A phenylalanine on a helix, flanked by leucines and an asparagine, marks the binding site on this target, a putative bacterial endonuclease containing a URI domain. The binder is a nanobody of 120 residues.

Target sequence: MWYVYILRSVDFPDQEYTGSTADLKQRFAAHNAGKSTHTAKFAPWDLLWYCAFPDKHKALEFETYLKSHSGRAFASKRLVQPKLDPGSPASRQIDSE

Starting nanobody: EVQLVESGGGVVQPGGSLRLSCAASGFTFSENVMYWYRQAAGIERELIAAIGPDGSTNYVDSVKGRFTISRDNSENTMYLQMNSLRAEDTGLYYCATLDVSDLINSRLYWGQGTLVTVSS

Residues are numbered sequentially along each chain, not by an antibody scheme. All structures and effects described here come from computation, not from experiment.

At the start, the binder's CDR3 loop covers that phenylalanine, F28, and the nearby target residues L24, L47 and Y50. CDR1 lies against target N32, A33 and P44, while CDR2 meets target G34 and K35. Each variant is made from the best design so far and compared with it.

Is the variant with L98→F and L108→D worth synthesizing for tighter binding?

Result: No, it is predicted to bind far worse. In CDR3, L98 rests against target N32 and L108 against target P44. The variant has no reliable pose. A bulky ring may crowd the first site, or a carboxylate may suit the nonpolar proline poorly, but the two effects cannot be separated.

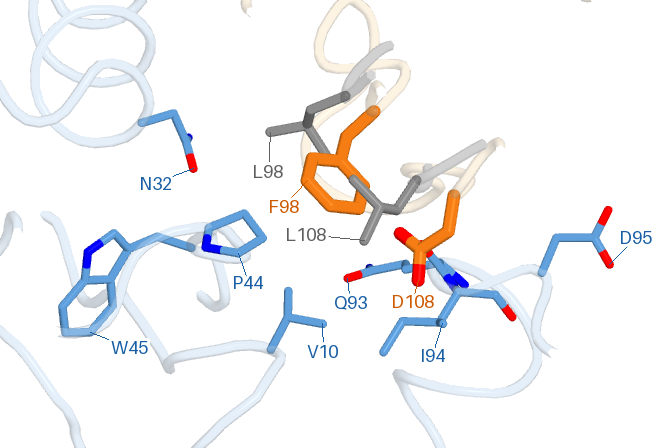
L98→F and L108→D laid onto the earlier pose, with old side chains in gray, new ones in orange, and target residues including N32, P44 and W45 in blue. In every panel, a dashed line is a polar contact in that particular model; the text counts only contacts that most of the models share.

Does L98→G leave the binder's affinity intact?

Result: No, predicted affinity drops sharply. Glycine removes the side chain that meets target N32, and the binder can no longer be placed with confidence. Lost packing and a more flexible CDR3 are both plausible causes.

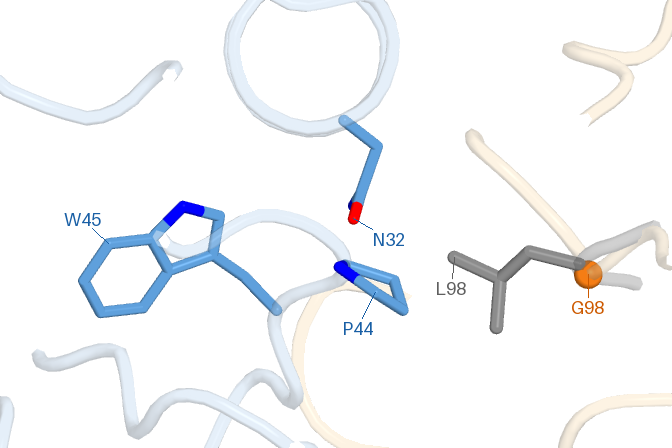
L98→G laid onto the earlier pose, beside target N32, P44 and W45.

Is D54→M with R107→F a gain, a loss or neutral for binding?

Result: A large predicted loss. D54 in CDR2 forms a salt bridge with target K35, as R107 in CDR3 does with target D95. Hydrophobic replacements cannot pair with those charges, which may be why no dependable pose emerges.

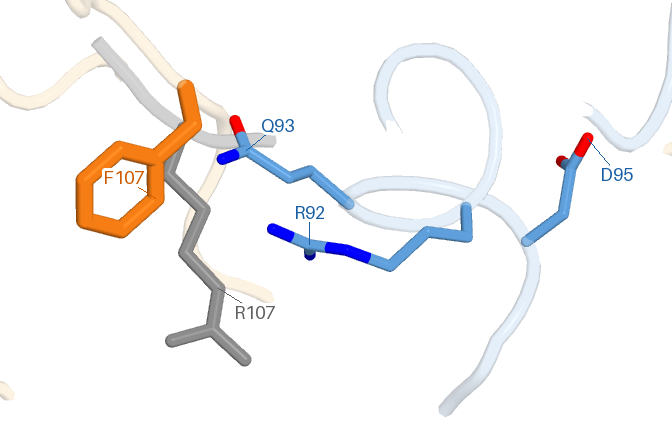
R107→F near target R92, Q93 and D95.

If tighter binding is the goal, is D54→Y with R107→P worth making?

Result: No, binding is expected to be much weaker. The same salt bridges to target K35 and D95 lose their binder partners, and proline also restricts the CDR3 backbone. The pose is uncertain, and neither edit can be blamed alone.

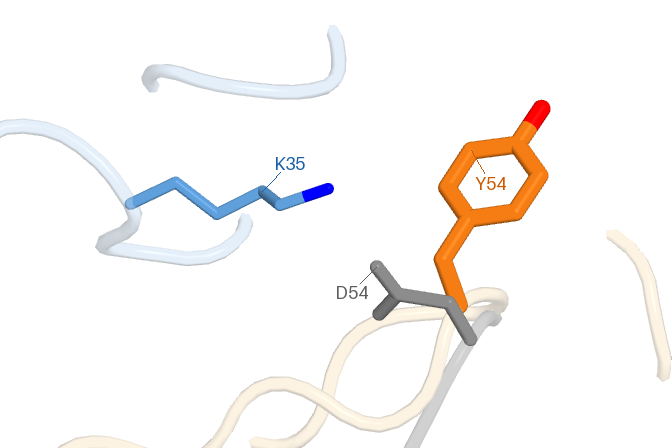
D54→Y laid onto the earlier pose, beside target K35.

Is affinity unchanged by L98→K with N105→Q?

Result: No, predicted affinity rises greatly. Like leucine, K98 lies against target N32, but it also hydrogen bonds to the backbone of target W45 and forms a salt bridge with target D46. Binder V100 gains contact with target A29 and N32 as well. Position 105, also in CDR3, has no lasting contact before or after. The contacts suggest that lysine's long stem preserves packing while its amine reaches polar partners, though no variant separates the two edits. Both are carried forward.

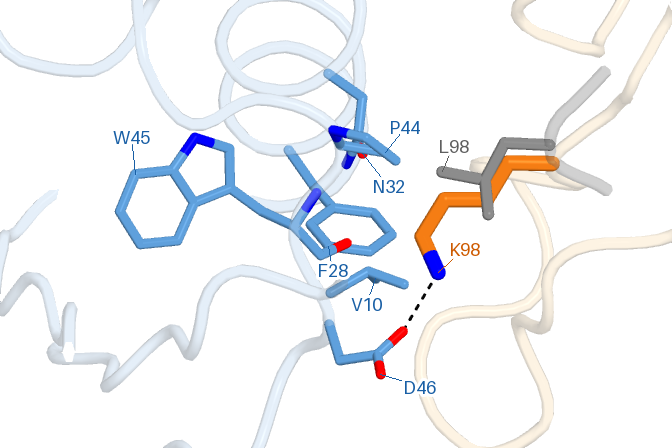
L98→K among target F28, N32, W45 and D46.

Does Y35→F with L108→G count as a gain, a loss or neutral?

Result: A large computed loss, with no trustworthy pose. Y35 in CDR1 hydrogen bonds to the backbone and side chain of target N32, and both it and binder L108 touch target P44. Phenylalanine lacks the hydroxyl for those bonds and glycine has nothing to set against the proline, so either edit could be responsible.

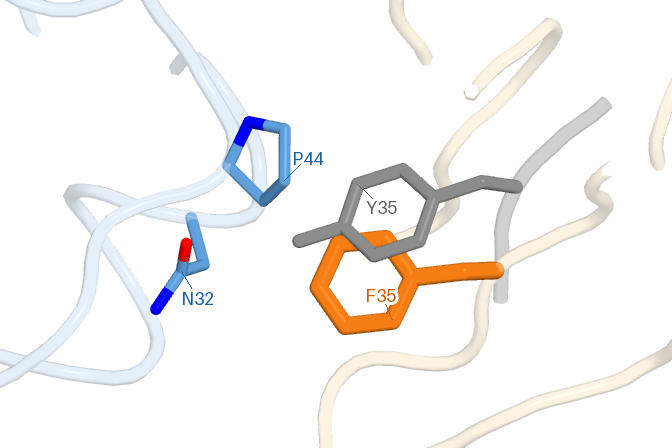
Y35→F beside target N32 and P44.

Would K98→T be worth synthesizing as a tighter binder?

Result: No, it is predicted to bind far worse, and its placement is unresolved. Threonine is short and uncharged, so it probably cannot stretch past target N32 to the W45 backbone and D46 carboxylate that lysine engages.

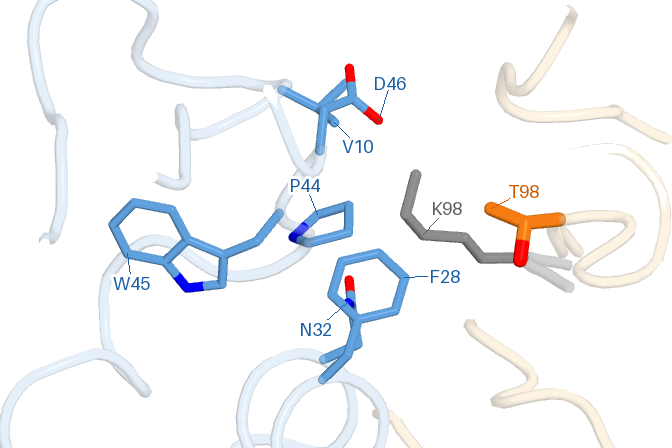
K98→T laid onto the earlier pose, near target N32, W45 and D46.

Does affinity hold steady with L103→V and L108→W?

Result: No, modelled affinity falls steeply. L103 in CDR3 nestles among target L24, K25, F28 and L47. Valine may be too short to fill this largely nonpolar patch, while tryptophan may be too large for the place L108 occupies against target P44. There is no reliable pose to settle the matter.

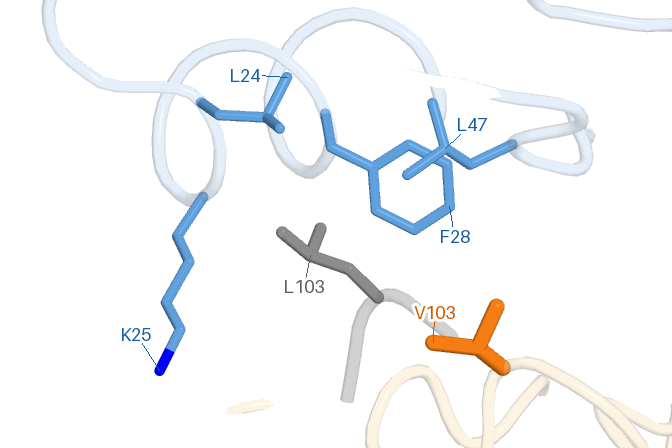
L103→V laid onto the earlier pose, among target L24, K25, F28 and L47.

Which label fits S101→Q: gain, loss or neutral?

Result: Loss, and a large one in the prediction. S101 in CDR3 only grazes target K25, whereas glutamine hydrogen bonds to it. However, binder Y35 loses its bond to the side chain of target N32. Binder K98 loses contact with that asparagine too, and now rests against target W45 without bonding to its backbone. The new hydrogen bond seems to come at the cost of more valuable ones.

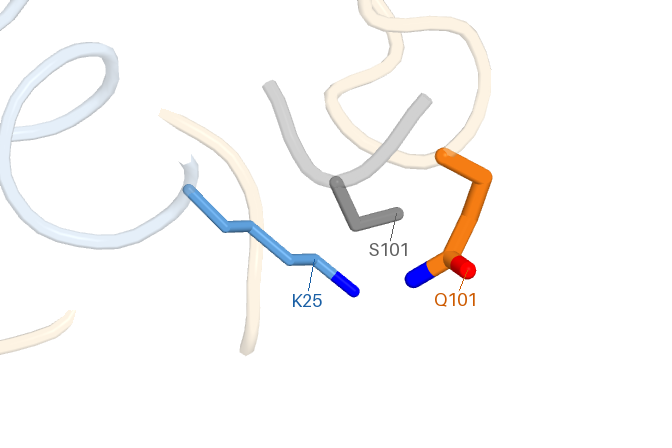
S101→Q beside target K25.

Is G52→A with K98→R a good candidate for tighter binding?

Result: No, it is expected to bind much more weakly. Arginine keeps lysine's links to target W45 and D46, but leans on target F28 and D46 instead of N32. In CDR2, G52 brushes target A33, and alanine adds only a faint touch on target K35. Binder Y35 trades its bond to the target N32 side chain for packing, and binder V100 leaves target A29. New contacts, such as binder Y37 against target P44, apparently do not compensate.

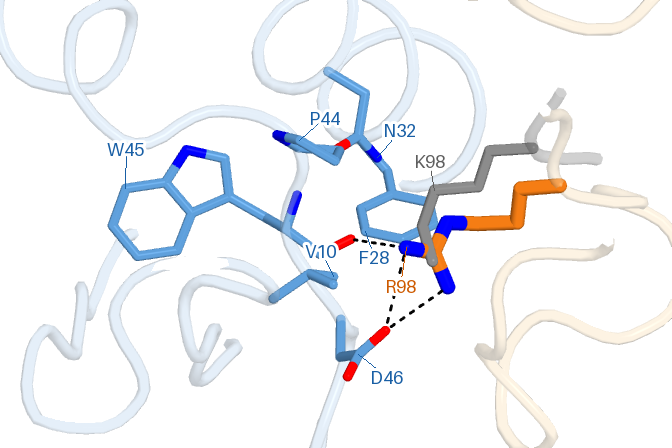
K98→R among target F28, N32, W45 and D46.

Do K98→R and S101→K together leave affinity intact?

Result: No, predicted affinity drops. Arginine again keeps the polar links while shifting from target N32 to F28, and K101 makes no lasting contact where serine grazed target K25. Binder V33 gains target A29, but binder V100 loses target A29 and N32, and binder Y35 loses its bond to the N32 side chain. Both arginine variants disturb contacts around that asparagine, hinting that shape matters alongside charge, although each carries a second edit.

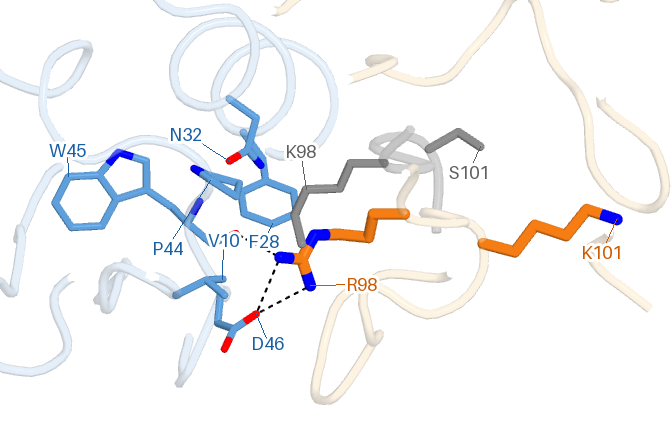
K98→R and S101→K, with target F28, N32, W45 and D46.

Is V33→I with K98→M a gain, a loss or neutral?

Result: A large predicted loss. In CDR1, isoleucine keeps valine's contacts with target N32 and A33 and adds A29. Methionine has much of lysine's length but no amine, and it settles on target P44, giving up N32, W45 and D46. Binder Y35 and V100 also lose interactions with target N32. The missing polar links are a likely cause, though I33 may contribute.

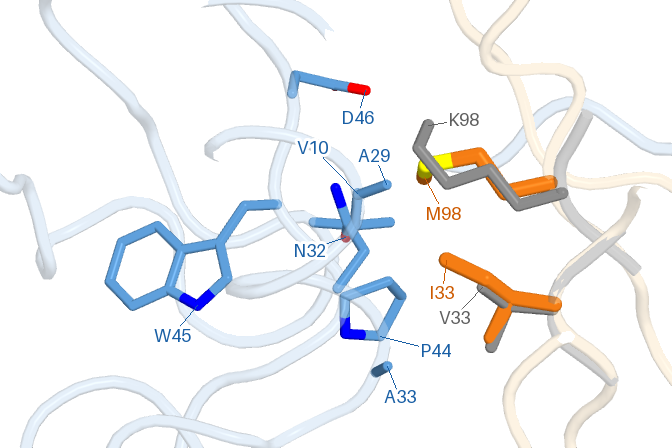
V33→I and K98→M near target A29, N32, A33, P44 and D46, with the old binder laid onto the new pose.

Is V33→M on its own worth making for tighter binding?

Result: No, computed binding is far worse. Methionine touches target N32 and A33 just as valine does, but in CDR2, S56 parts from target K35 and N58 from target G34. The longer side chain may nudge this neighbouring loop away.

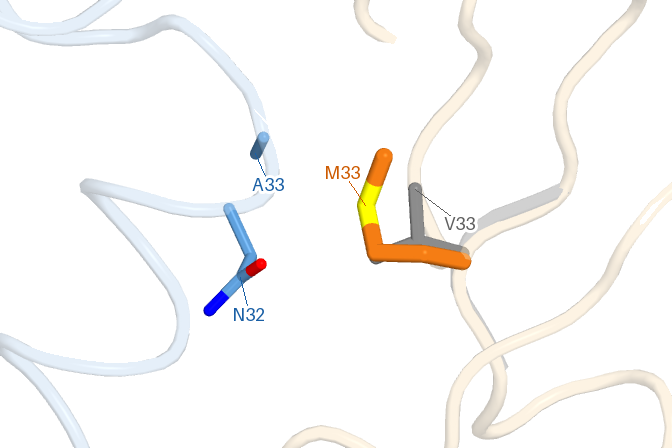
V33→M beside target N32 and A33, with the old binder laid onto the new pose.

Does the binder keep the same affinity with D54→A and N58→D?

Result: No, it is predicted to lose a great deal, and no convincing pose is found. Alanine removes the salt bridge to target K35, while aspartate puts a charge where neutral N58 lay against target G34. The net charge of CDR2 is unchanged, so the placement of that charge may be what counts.

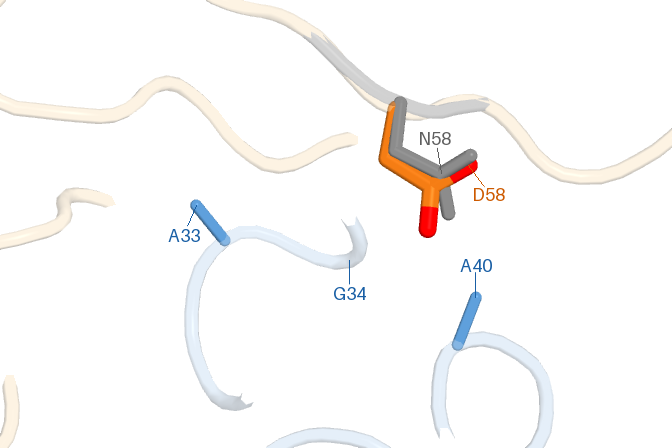
N58→D laid onto the earlier pose, near target A33, G34 and A40.

Should D102→R be called a gain, a loss or neutral?

Result: A predicted gain. Neither side chain at this CDR3 position makes a steady contact with the target, so the contacts do not explain it. Reversing the charge might alter the loop's shape or its longer-range electrostatics. R102 joins the best design so far.

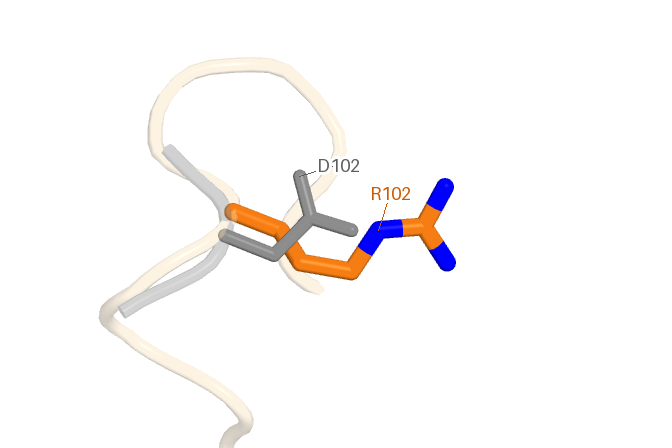
D102→R, with the old binder laid onto the new pose and no target residue close enough to draw.

Is the variant with P53→L and S101→L worth synthesizing for tighter binding?

Result: Yes, likely so, as it is predicted to bind better. Position 53 in CDR2 has no lasting target contact as proline or leucine, and L101 only skims target K25, as serine did. The contacts offer no clear reason, and the credit cannot be assigned to either edit. Both are carried forward.

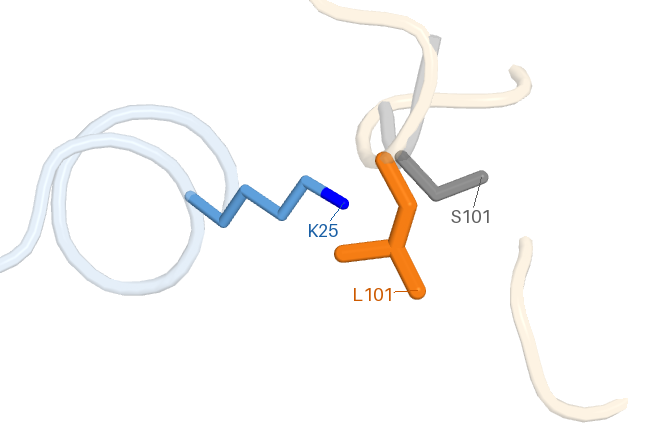
S101→L beside target K25.

Is affinity left as it is by V100→A with L103→I?

Result: No, expected affinity falls sharply, and the pose becomes uncertain. Binder V100 covers target F28, A29 and N32, and binder L103 meets the same ring along with target L24, K25 and L47. Alanine offers less surface, and isoleucine branches closer to the backbone than leucine. Either change could spoil the fit around the ring.

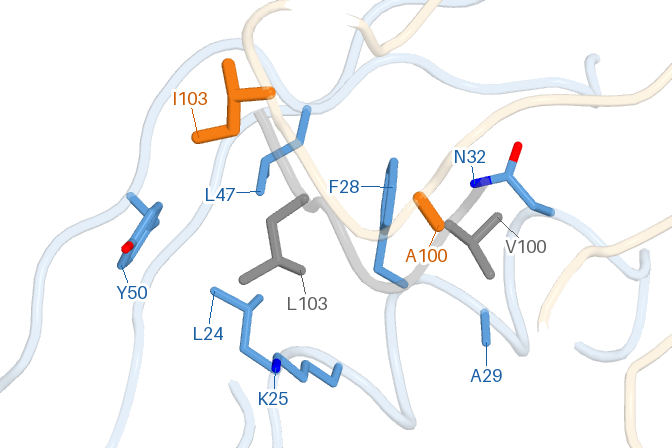
V100→A and L103→I laid onto the earlier pose, among target L24, F28, A29, N32 and L47.

Does A50→M with V100→W amount to a gain, a loss or no change?

Result: A large modelled loss. A50 in CDR2 scarcely reaches target N32 and A33, whereas methionine lies against target A33, G34 and A43. Tryptophan keeps target F28 but exchanges A29 and N32 for L24 and K25. Other contacts appear, including a salt bridge from binder E31 to target K25. Yet binder L103 loses target L24, and binder K98 loses target N32 and its bond to the W45 backbone. The added bulk seems to displace contacts that matter more.

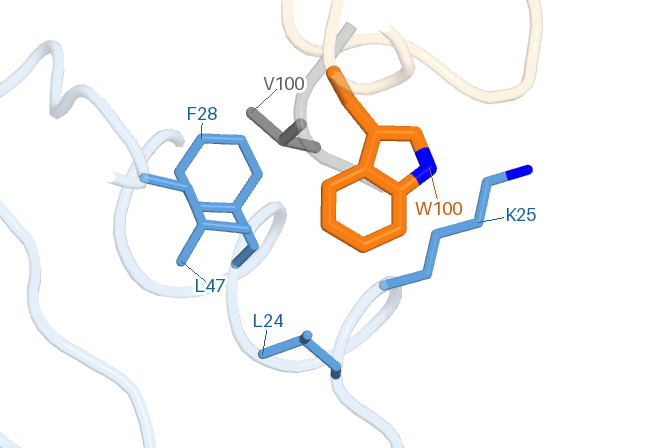
V100→W among target L24, K25, F28 and L47, with the old binder laid onto the new pose.

For tighter binding, does V33→T with K98→L merit synthesis?

Result: No, it is predicted to bind far worse and has no dependable pose. Restoring leucine removes the amine that engages target W45 and D46. Threonine resembles valine in shape but brings a hydroxyl to the spot where a methyl group suited target N32 and A33. Both edits may contribute.

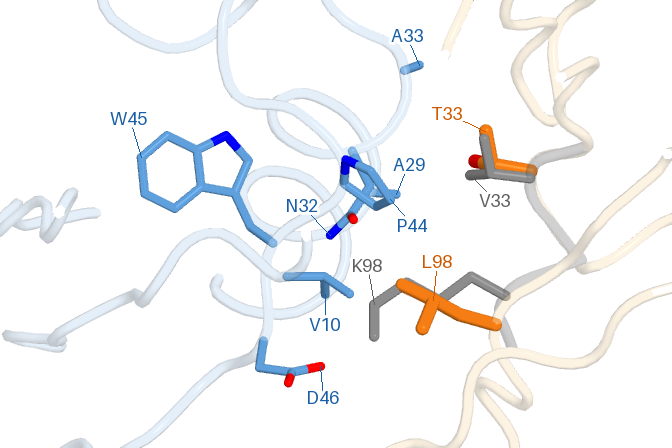
V33→T and K98→L laid onto the earlier pose, near target N32, A33, W45 and D46.

The best design overall carries P53→L, L98→K, S101→L, D102→R and N105→Q. Its interface is modelled with confidence, and it is predicted to bind far better than the starting nanobody.

Final sequence: EVQLVESGGGVVQPGGSLRLSCAASGFTFSENVMYWYRQAAGIERELIAAIGLDGSTNYVDSVKGRFTISRDNSENTMYLQMNSLRAEDTGLYYCATKDVLRLIQSRLYWGQGTLVTVSS

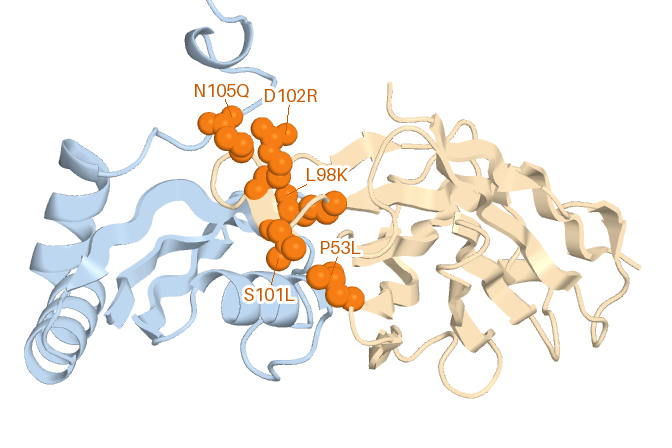
The final complex, with the target in pale blue, the binder in pale orange, and side chains that differ from the start as orange spheres.

Against this target, the predictions favor a lysine at binder position 98, with its stem along target N32 and its amine reaching the W45 backbone and D46. Every variant that replaces this lysine fares worse, even with arginine, though only threonine is tested alone. Nearby, they favor tyrosine at binder position 35 to hydrogen bond with target N32, and a compact valine at 33.

Around target F28, the preference is for closely fitting aliphatic side chains, V100 and L103, with binder I104 extending the patch to target L47 and Y50. Binder L108 covers target P44, binder D54 supplies a negative charge for target K35, and framework Y37 hydrogen bonds to target D11. Support for these positions comes from paired edits or from contacts alone. Positions with little direct contact can also help, as with R102 and the pair L53 and L101, for reasons that remain unclear.

The predictions argue against adding bulk at binder positions 33 and 100, trimming the side chains around target F28, or removing the charged partners of target K35 and D46. They also disfavor a new hydrogen bond or extra packing when it comes at the expense of the network around target N32 and W45.